# Reshaping a nanobody against a Peribacillus deserti histidine kinase

The target is a histidine kinase from Peribacillus deserti, or possibly one domain of it.

Target sequence: MNNKLFIIISIFLVLTGGCTDKTVIHKRDTDYSSVEPHTLSGKEKNLLQLTTIEPSELLVYNVHLIKEHKVNVKVDYYKNKELKQTFINMTSSLKKGDSLISAGFDNLPGDPQNKRIWFAAMGGAKGSTVESMDINKGTASSIISINDKKELLHDKYTVIGVYIQNSFETDLHTVTLENEHSLDTILKENENVYMISFRIKGS

The site combines a strand surface, including target I117, F119 and V130, with loops bearing E54, P109 and D111. The binder is a nanobody, and both chains are numbered sequentially, without antibody numbering.

Starting nanobody: QVQLQESGGGLVQPGGSLRLSCAASGDIFGIKIMGWYRQSPGKQRELVATILKFFGEGHVYSVKGRFTISRENAKNAWYLQMNSLKPEDTGVYYCHAVSRGNAVSWGQGTQVTVSS

Predicted complex (target, then binder):
Amino acid sequence: MNNKLFIIISIFLVLTGGCTDKTVIHKRDTDYSSVEPHTLSGKEKNLLQLTTIEPSELLVYNVHLIKEHKVNVKVDYYKNKELKQTFINMTSSLKKGDSLISAGFDNLPGDPQNKRIWFAAMGGAKGSTVESMDINKGTASSIISINDKKELLHDKYTVIGVYIQNSFETDLHTVTLENEHSLDTILKENENVYMISFRIKGS
Amino acid sequence: QVQLQESGGGLVQPGGSLRLSCAASGDIFGIKIMGWYRQSPGKQRELVATILKFFGEGHVYSVKGRFTISRENAKNAWYLQMNSLKPEDTGVYYCHAVSRGNAVSWGQGTQVTVSS
């Protein structure tokens, strides 16, 4: 009686999971490289405030690599669908396993053109650049980040975050970062779009 | 409060070099951004170079490899090395600092004149 019940339960778990443990094992970290958002804890935020590290925006991601690779992070500025400037284009090596990467910006208070400094950091490498052109930023903004783990493909950029800024809040058009169609929608429907992309470089 | 003092401006012939210095005093521990702006006659003040304290090397803007920003933490100072100077570089050069809480400090300015 009890043995048959345990067998039935085990079979249902296997069937409902689609080779339950093996299907879960197919998604293990040893099978593919990935990127996912890292939400700062209250303690991590407090530590940053105890320093002079006060960026206006900070996005943090966990990158999992199945082997050591050269990787690239890029921040591209689009105005009205046209690429105007690449603010960050940084290459570094990341070891096998988990690494944190970050990107964001800080304002330059007192700058007559309200320029921002864009930055990124990964694997001990750090870089920053200032907006090289006058940008009419408007007053309405939003940040869109990936909301789950994404598989990283070699030599293909994955958009991990998007910052948008428009003249009016009613003009903000956001969608989830799911696919190429979502990115095209964001580009078509927003005045200023800043794309943060990540790539594993070949071989 | 942070106080900034520029030095090193002057008159120089085209192709010459100058080194500007910015010395900081007061609440210097809280400085997170260090930089240089310039203002040509009849124009708005423009960014020349800046350093984010924790995010890498200095960034030089609009002068295409002729200028270099550097810092000397032991002296609470940063510098603008200006090489291959051109008449278009003429203007008043201001050092700039941003402190914790986004407080802004400016120096008084130092004149740079590039002329035959």

Structures and binding effects here are computed predictions, not experimental findings. Each candidate is made from the incumbent, the best design so far, and compared with it. Replacements always refer to the nanobody.

## I31Y/N102V

I31 in CDR1 grazes target T52, while N102 in CDR3 rests against target P109. The candidate ranks worse. It has no reliable pose, so neither the bulkier tyrosine nor the nonpolar valine can be singled out.

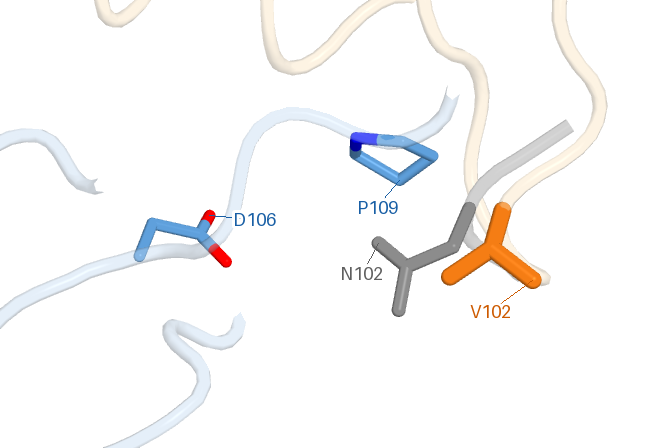
N102V near target D106 and P109, with the old side chain gray, the new one orange and target residues blue. Each close-up shows one of several predicted models, with close polar atoms joined by dashes; the text goes by what most predictions agree on, which may be fewer bonds.

## F54G/E57P

Both positions lie in CDR2. F54 leans on target T52 and I53 and makes a backbone hydrogen bond to target K126, while E57 skims target S128.

The calculation favors this pair, which becomes the incumbent. G54 only brushes target K126 and P57 has no lasting contact, but their neighbors gain: F55 now meets target S128, and the G56 backbone hydrogen-bonds to it. Flexible glycine and rigid proline may together help the loop settle along the strand.

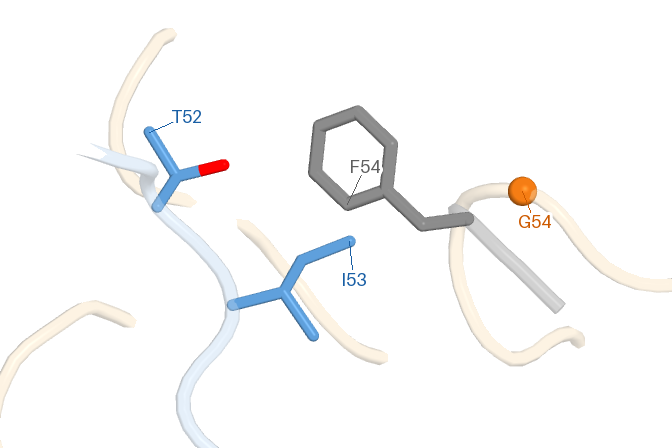
F54G beside target T52 and I53.

## I28T/K53R

I28 in CDR1 has no steady target contact, and K53 in CDR2 hydrogen-bonds to target T52. Predicted binding is essentially unchanged, so the incumbent stays. T28 also makes no contact, while R53 exchanges the hydrogen bond for packing against target I53, apparently an even trade.

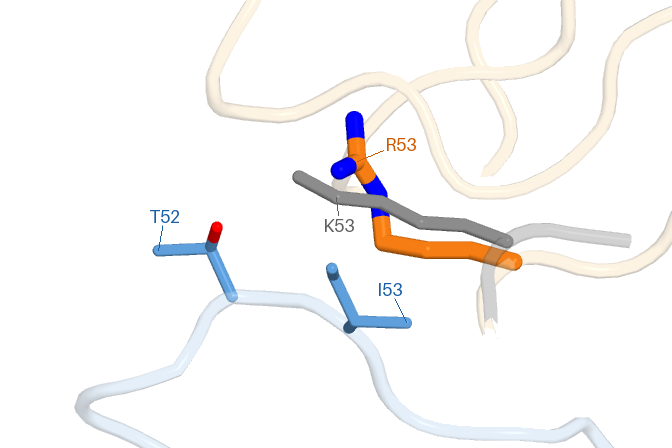
K53R beside target T52 and I53.

## I33P/F55I

I33 in CDR1 sits against target D106, L108 and I117. The F55 ring lies across target F119 and K126 through S128.

This candidate comes out far behind in the prediction, with no trustworthy pose. Proline restricts the backbone and isoleucine lacks a flat aromatic face, so either could disturb the fit.

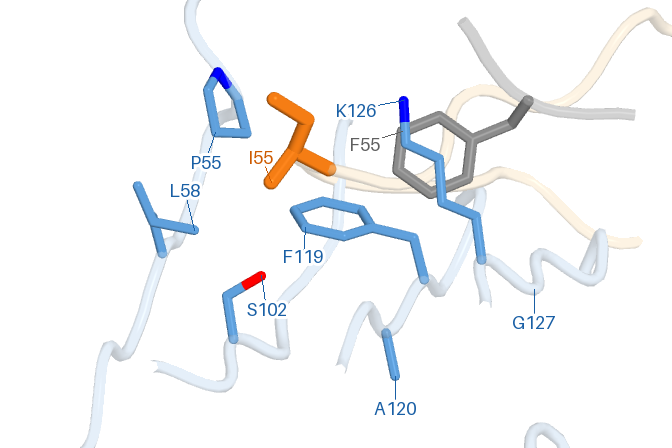
F55I overlaid on the incumbent's pose, near target F119, A120, K126 and G127.

## K53R

Here the lysine that hydrogen-bonds to target T52 is replaced alone. The candidate ranks about level and is not kept. Arginine again lies against target I53, and binder T50 loses contact with target I117. Either long, positive side chain seems acceptable here.

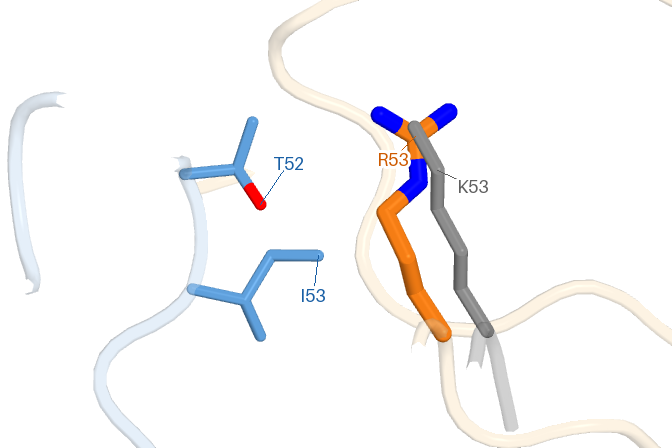
The single replacement K53R, with target T52 and I53.

## F55L/V98L

F55 covers target F119 and K126 through S128, and V98 in CDR3 touches target P109. The pair is strongly disfavored by the calculation, and no dependable pose emerges. Both replacements remain hydrophobic, suggesting that shape matters at one or both positions.

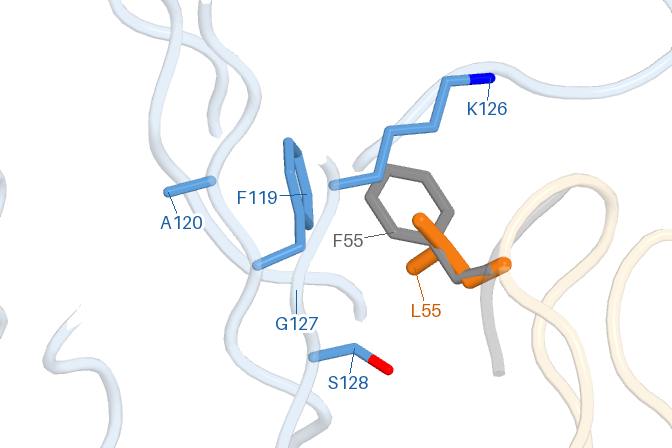
F55L overlaid on the incumbent's pose, with target F119, A120 and K126 through S128.

## I33T/F55I

Threonine replaces the isoleucine lying against target D106, L108 and I117, while isoleucine replaces the ring beside target F119. Predicted binding is sharply reduced, again without a reliable pose. Proline is therefore not needed for such a drop. Losing the ring may be responsible, though a smaller, polar residue at 33 could also hurt.

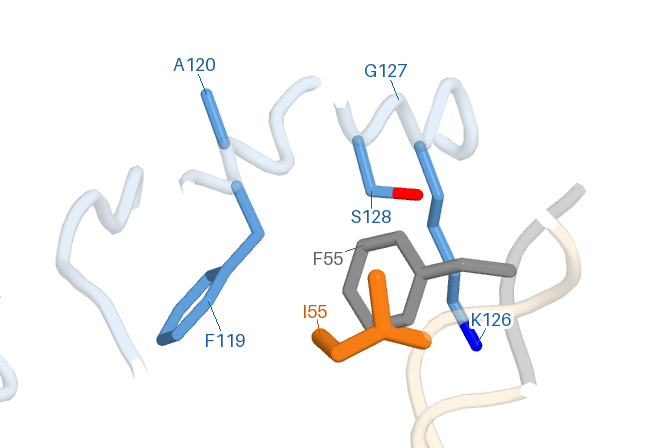
F55I among target F119, A120, K126, G127 and S128.

## G58S

G58 in CDR2 makes only glancing contact with target V130. Serine is expected to enhance affinity, and this candidate takes over as incumbent.

S58 nestles against target T129 and V130 and hydrogen-bonds to the V130 backbone. Binder T50 also gains contact with target L108. The benefit belongs to this one replacement, probably because a small polar residue can fill the gap and satisfy a backbone group on the strand.

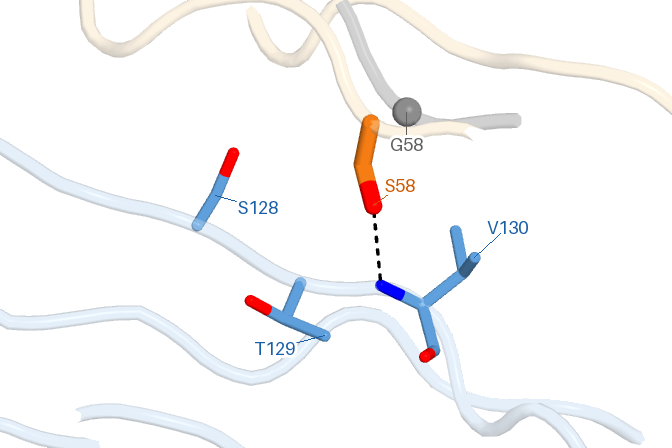
G58S alongside target S128, T129 and V130.

## K53R/S99L

In this incumbent, K53 just brushes target T52, and S99 in CDR3 has no persistent contact. The ranking hardly moves, and the pair is set aside. R53 hydrogen-bonds to target T52 and touches I53, while L99 makes no steady contact. More contacts do not necessarily improve the prediction.

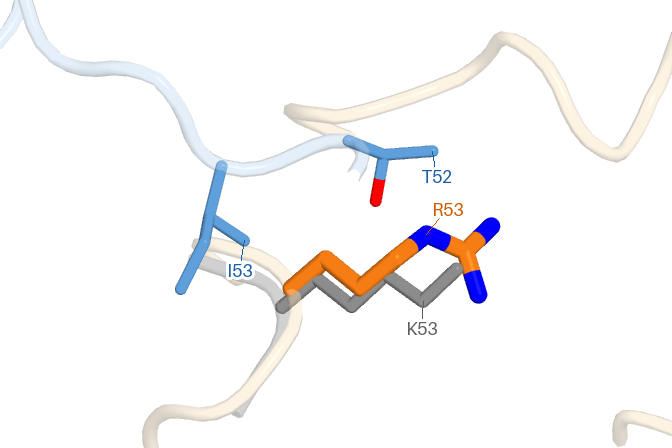
K53R with target T52 and I53.

## I28T

I28, which makes no regular target contact, is replaced on its own. Predicted binding stays about the same, as does the incumbent. Threonine also remains clear of the target, which probably explains why the added polarity matters little.

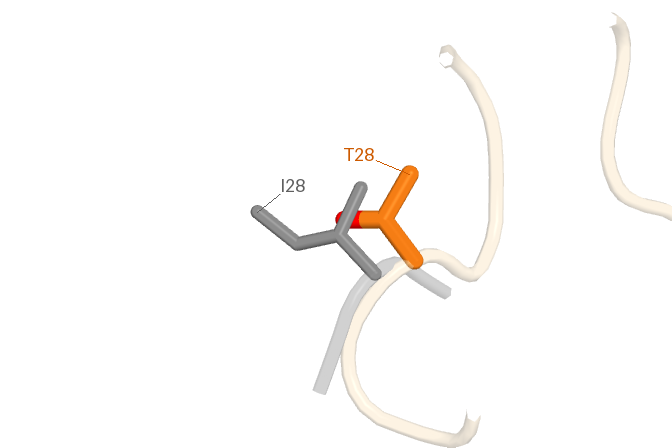
I28T, with no target residue close enough to be drawn.

## G30N/S99L

G30 in CDR1 grazes target T52, and S99 has no stable partner. This candidate comes out ahead in the prediction and becomes the incumbent.

N30 still only grazes target T52, and L99 skims target E54. Nearby, binder R100 gains packing against target Q49 and a hydrogen bond to the target T51 backbone. Binder F55 picks up target A120 and releases K126. The benefit may thus come indirectly, through loop positioning. S99L brought no gain alongside K53R, so G30N or the combination may matter, but neither replacement is tested alone.

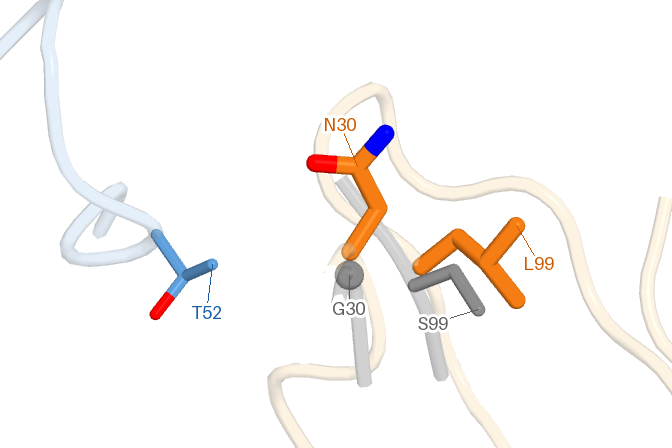
G30N and S99L, with target T52.

## T50F/G54D

T50 in CDR2 fits against target L108, I117 and V130, and the G54 backbone hydrogen-bonds to target K126. The candidate ranks far worse.

D54 keeps that bond. F50 touches target I117 and S128 through V130 but loses L108. Binder L47 also loses target K115, and binder L52 loses target I117. The large ring may wedge the surfaces apart, although aspartate could also strain a loop that suits glycine.

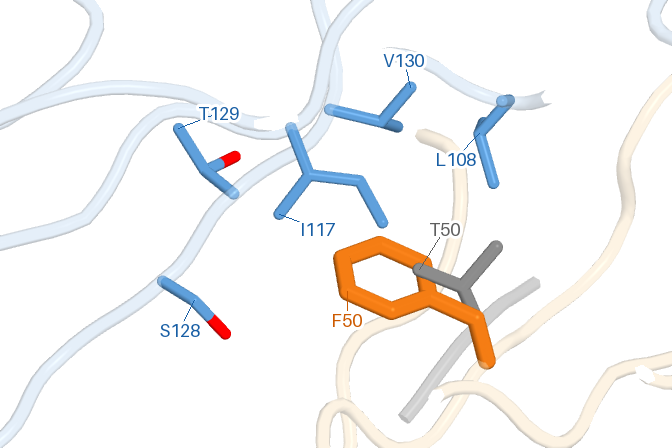
T50F among target L108, I117, S128, T129 and V130.

## F55W/N102D

F55 now rests on target F119 and A120, and N102 on target P109. These replacements are expected to reduce affinity substantially.

W55 spreads farther, adding target A121, K126 and S128, while D102 keeps its contact. However, binder K32 loses its salt bridge and hydrogen bond to target E54, and binder L52 loses target F119. Tryptophan may be too large, or the new negative charge may suit this acidic neighborhood poorly.

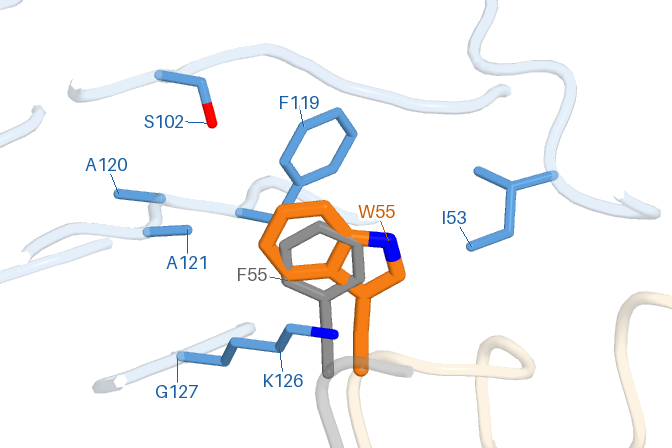
F55W near target F119, A120, A121, K126 and G127.

## G56L/R100K

The G56 backbone hydrogen-bonds to target S128. R100 bonds to the backbone of target Q49 and T51 and lies along Q49, T52 and E54. Predicted binding is reduced.

Both positions retain their hydrogen bonds, but K100 packs against target T51 and E54 instead. Binder G54 loses its bond to target K126, and binder F55 shifts from target A120 toward K126 through S128. Leucine may distort CDR2, or lysine may fit less well than arginine.

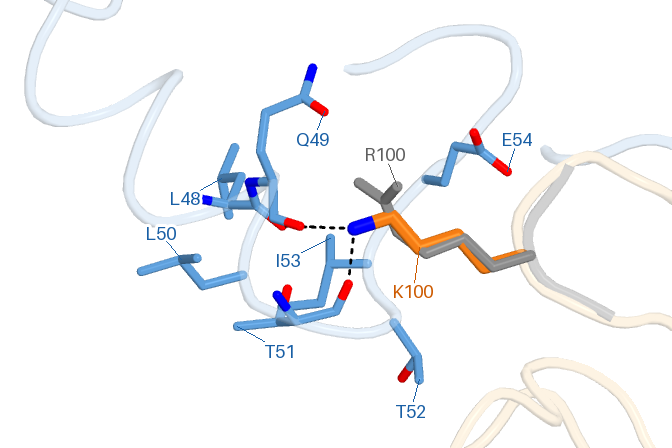
R100K beside the target segment from L48 to E54.

## N30R/L52F

N30 lightly touches target T52, while L52 in CDR2 sits against target I117 and F119. The calculation disfavors the pair.

R30 remains peripheral, and F52 adds target I53 and S128. Meanwhile, binder K32 loses its salt bridge to target E54, and binder R100 loses its packing against target Q49. The extra bulk may displace neighboring interactions.

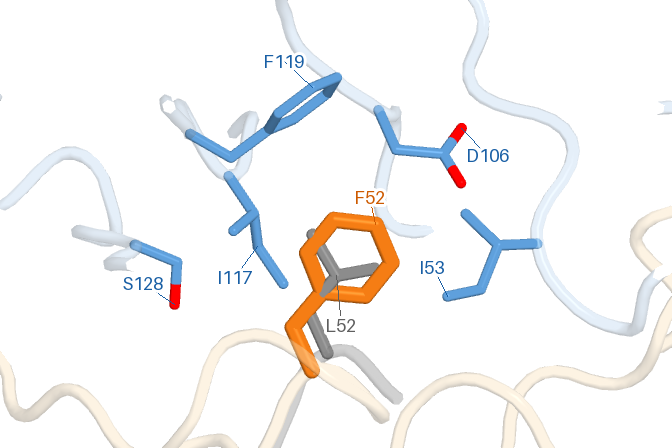
L52F among target I53, D106, I117, F119 and S128.

## F29A/P57L

F29 in CDR1 brushes target T52, and P57 brushes target S128. The candidate falls well behind in the prediction.

The new residues make the same faint contacts, which cannot explain the drop. Elsewhere, binder K32 and R100 lose their salt bridge and packing, respectively, with target E54, and binder T50 loses target V130. F29 or P57 may support the loop shapes that place these residues.

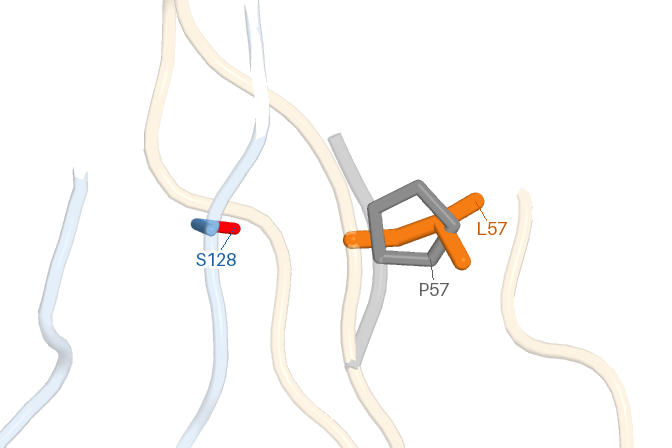
P57L next to target S128.

## What the predictions favor

The best design carries G30N/F54G/E57P/G58S/S99L. It ranks far better than the start, with a confidently predicted interface.

Final nanobody: QVQLQESGGGLVQPGGSLRLSCAASGDIFNIKIMGWYRQSPGKQRELVATILKGFGPSHVYSVKGRFTISRENAKNAWYLQMNSLKPEDTGVYYCHAVLRGNAVSWGQGTQVTVSS

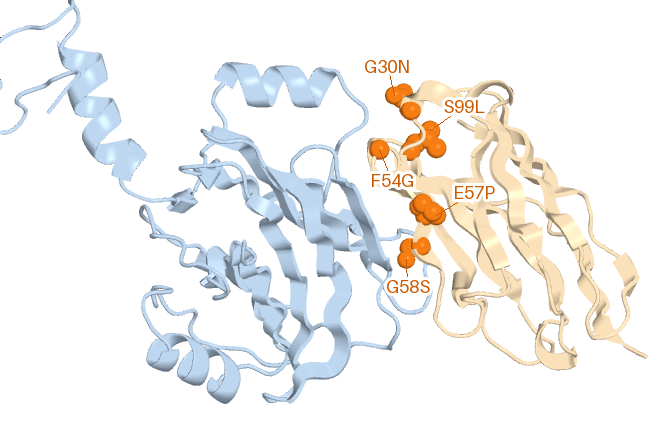
The final complex, with the target pale blue, the nanobody pale orange and changed side chains as orange spheres.

The predictions favor closely fitting side chains on the target's hydrophobic patch: binder I33, L47, T50 and L52 cover target L108, I117, F119 and V130, while F55 meets target F119 and A120. Candidates with aromatics at 50 or 52, or with isoleucine, leucine or tryptophan at 55, all fall behind, though each carries a second replacement.

Along the target strand, they favor small CDR2 residues. Binder G54, G56 and S58 hydrogen-bond to target K126, S128 and V130, with P57 possibly shaping the loop. Serine at 58 is the one individually isolated gain.

The target loops take complementary polar groups. Binder K32 pairs with target E54 and D106, Y37 bonds to target D111, and R100 bonds to the backbone of target Q49 and T51. Binder H96, V98, N102 and V104 surround target P109.

Positions 28 and 53 tolerate the replacements tried. Elsewhere, the predictions argue against adding bulk that costs existing interactions, especially the salt bridge from binder K32 to target E54, and against assuming that a residue with little target contact is free to change.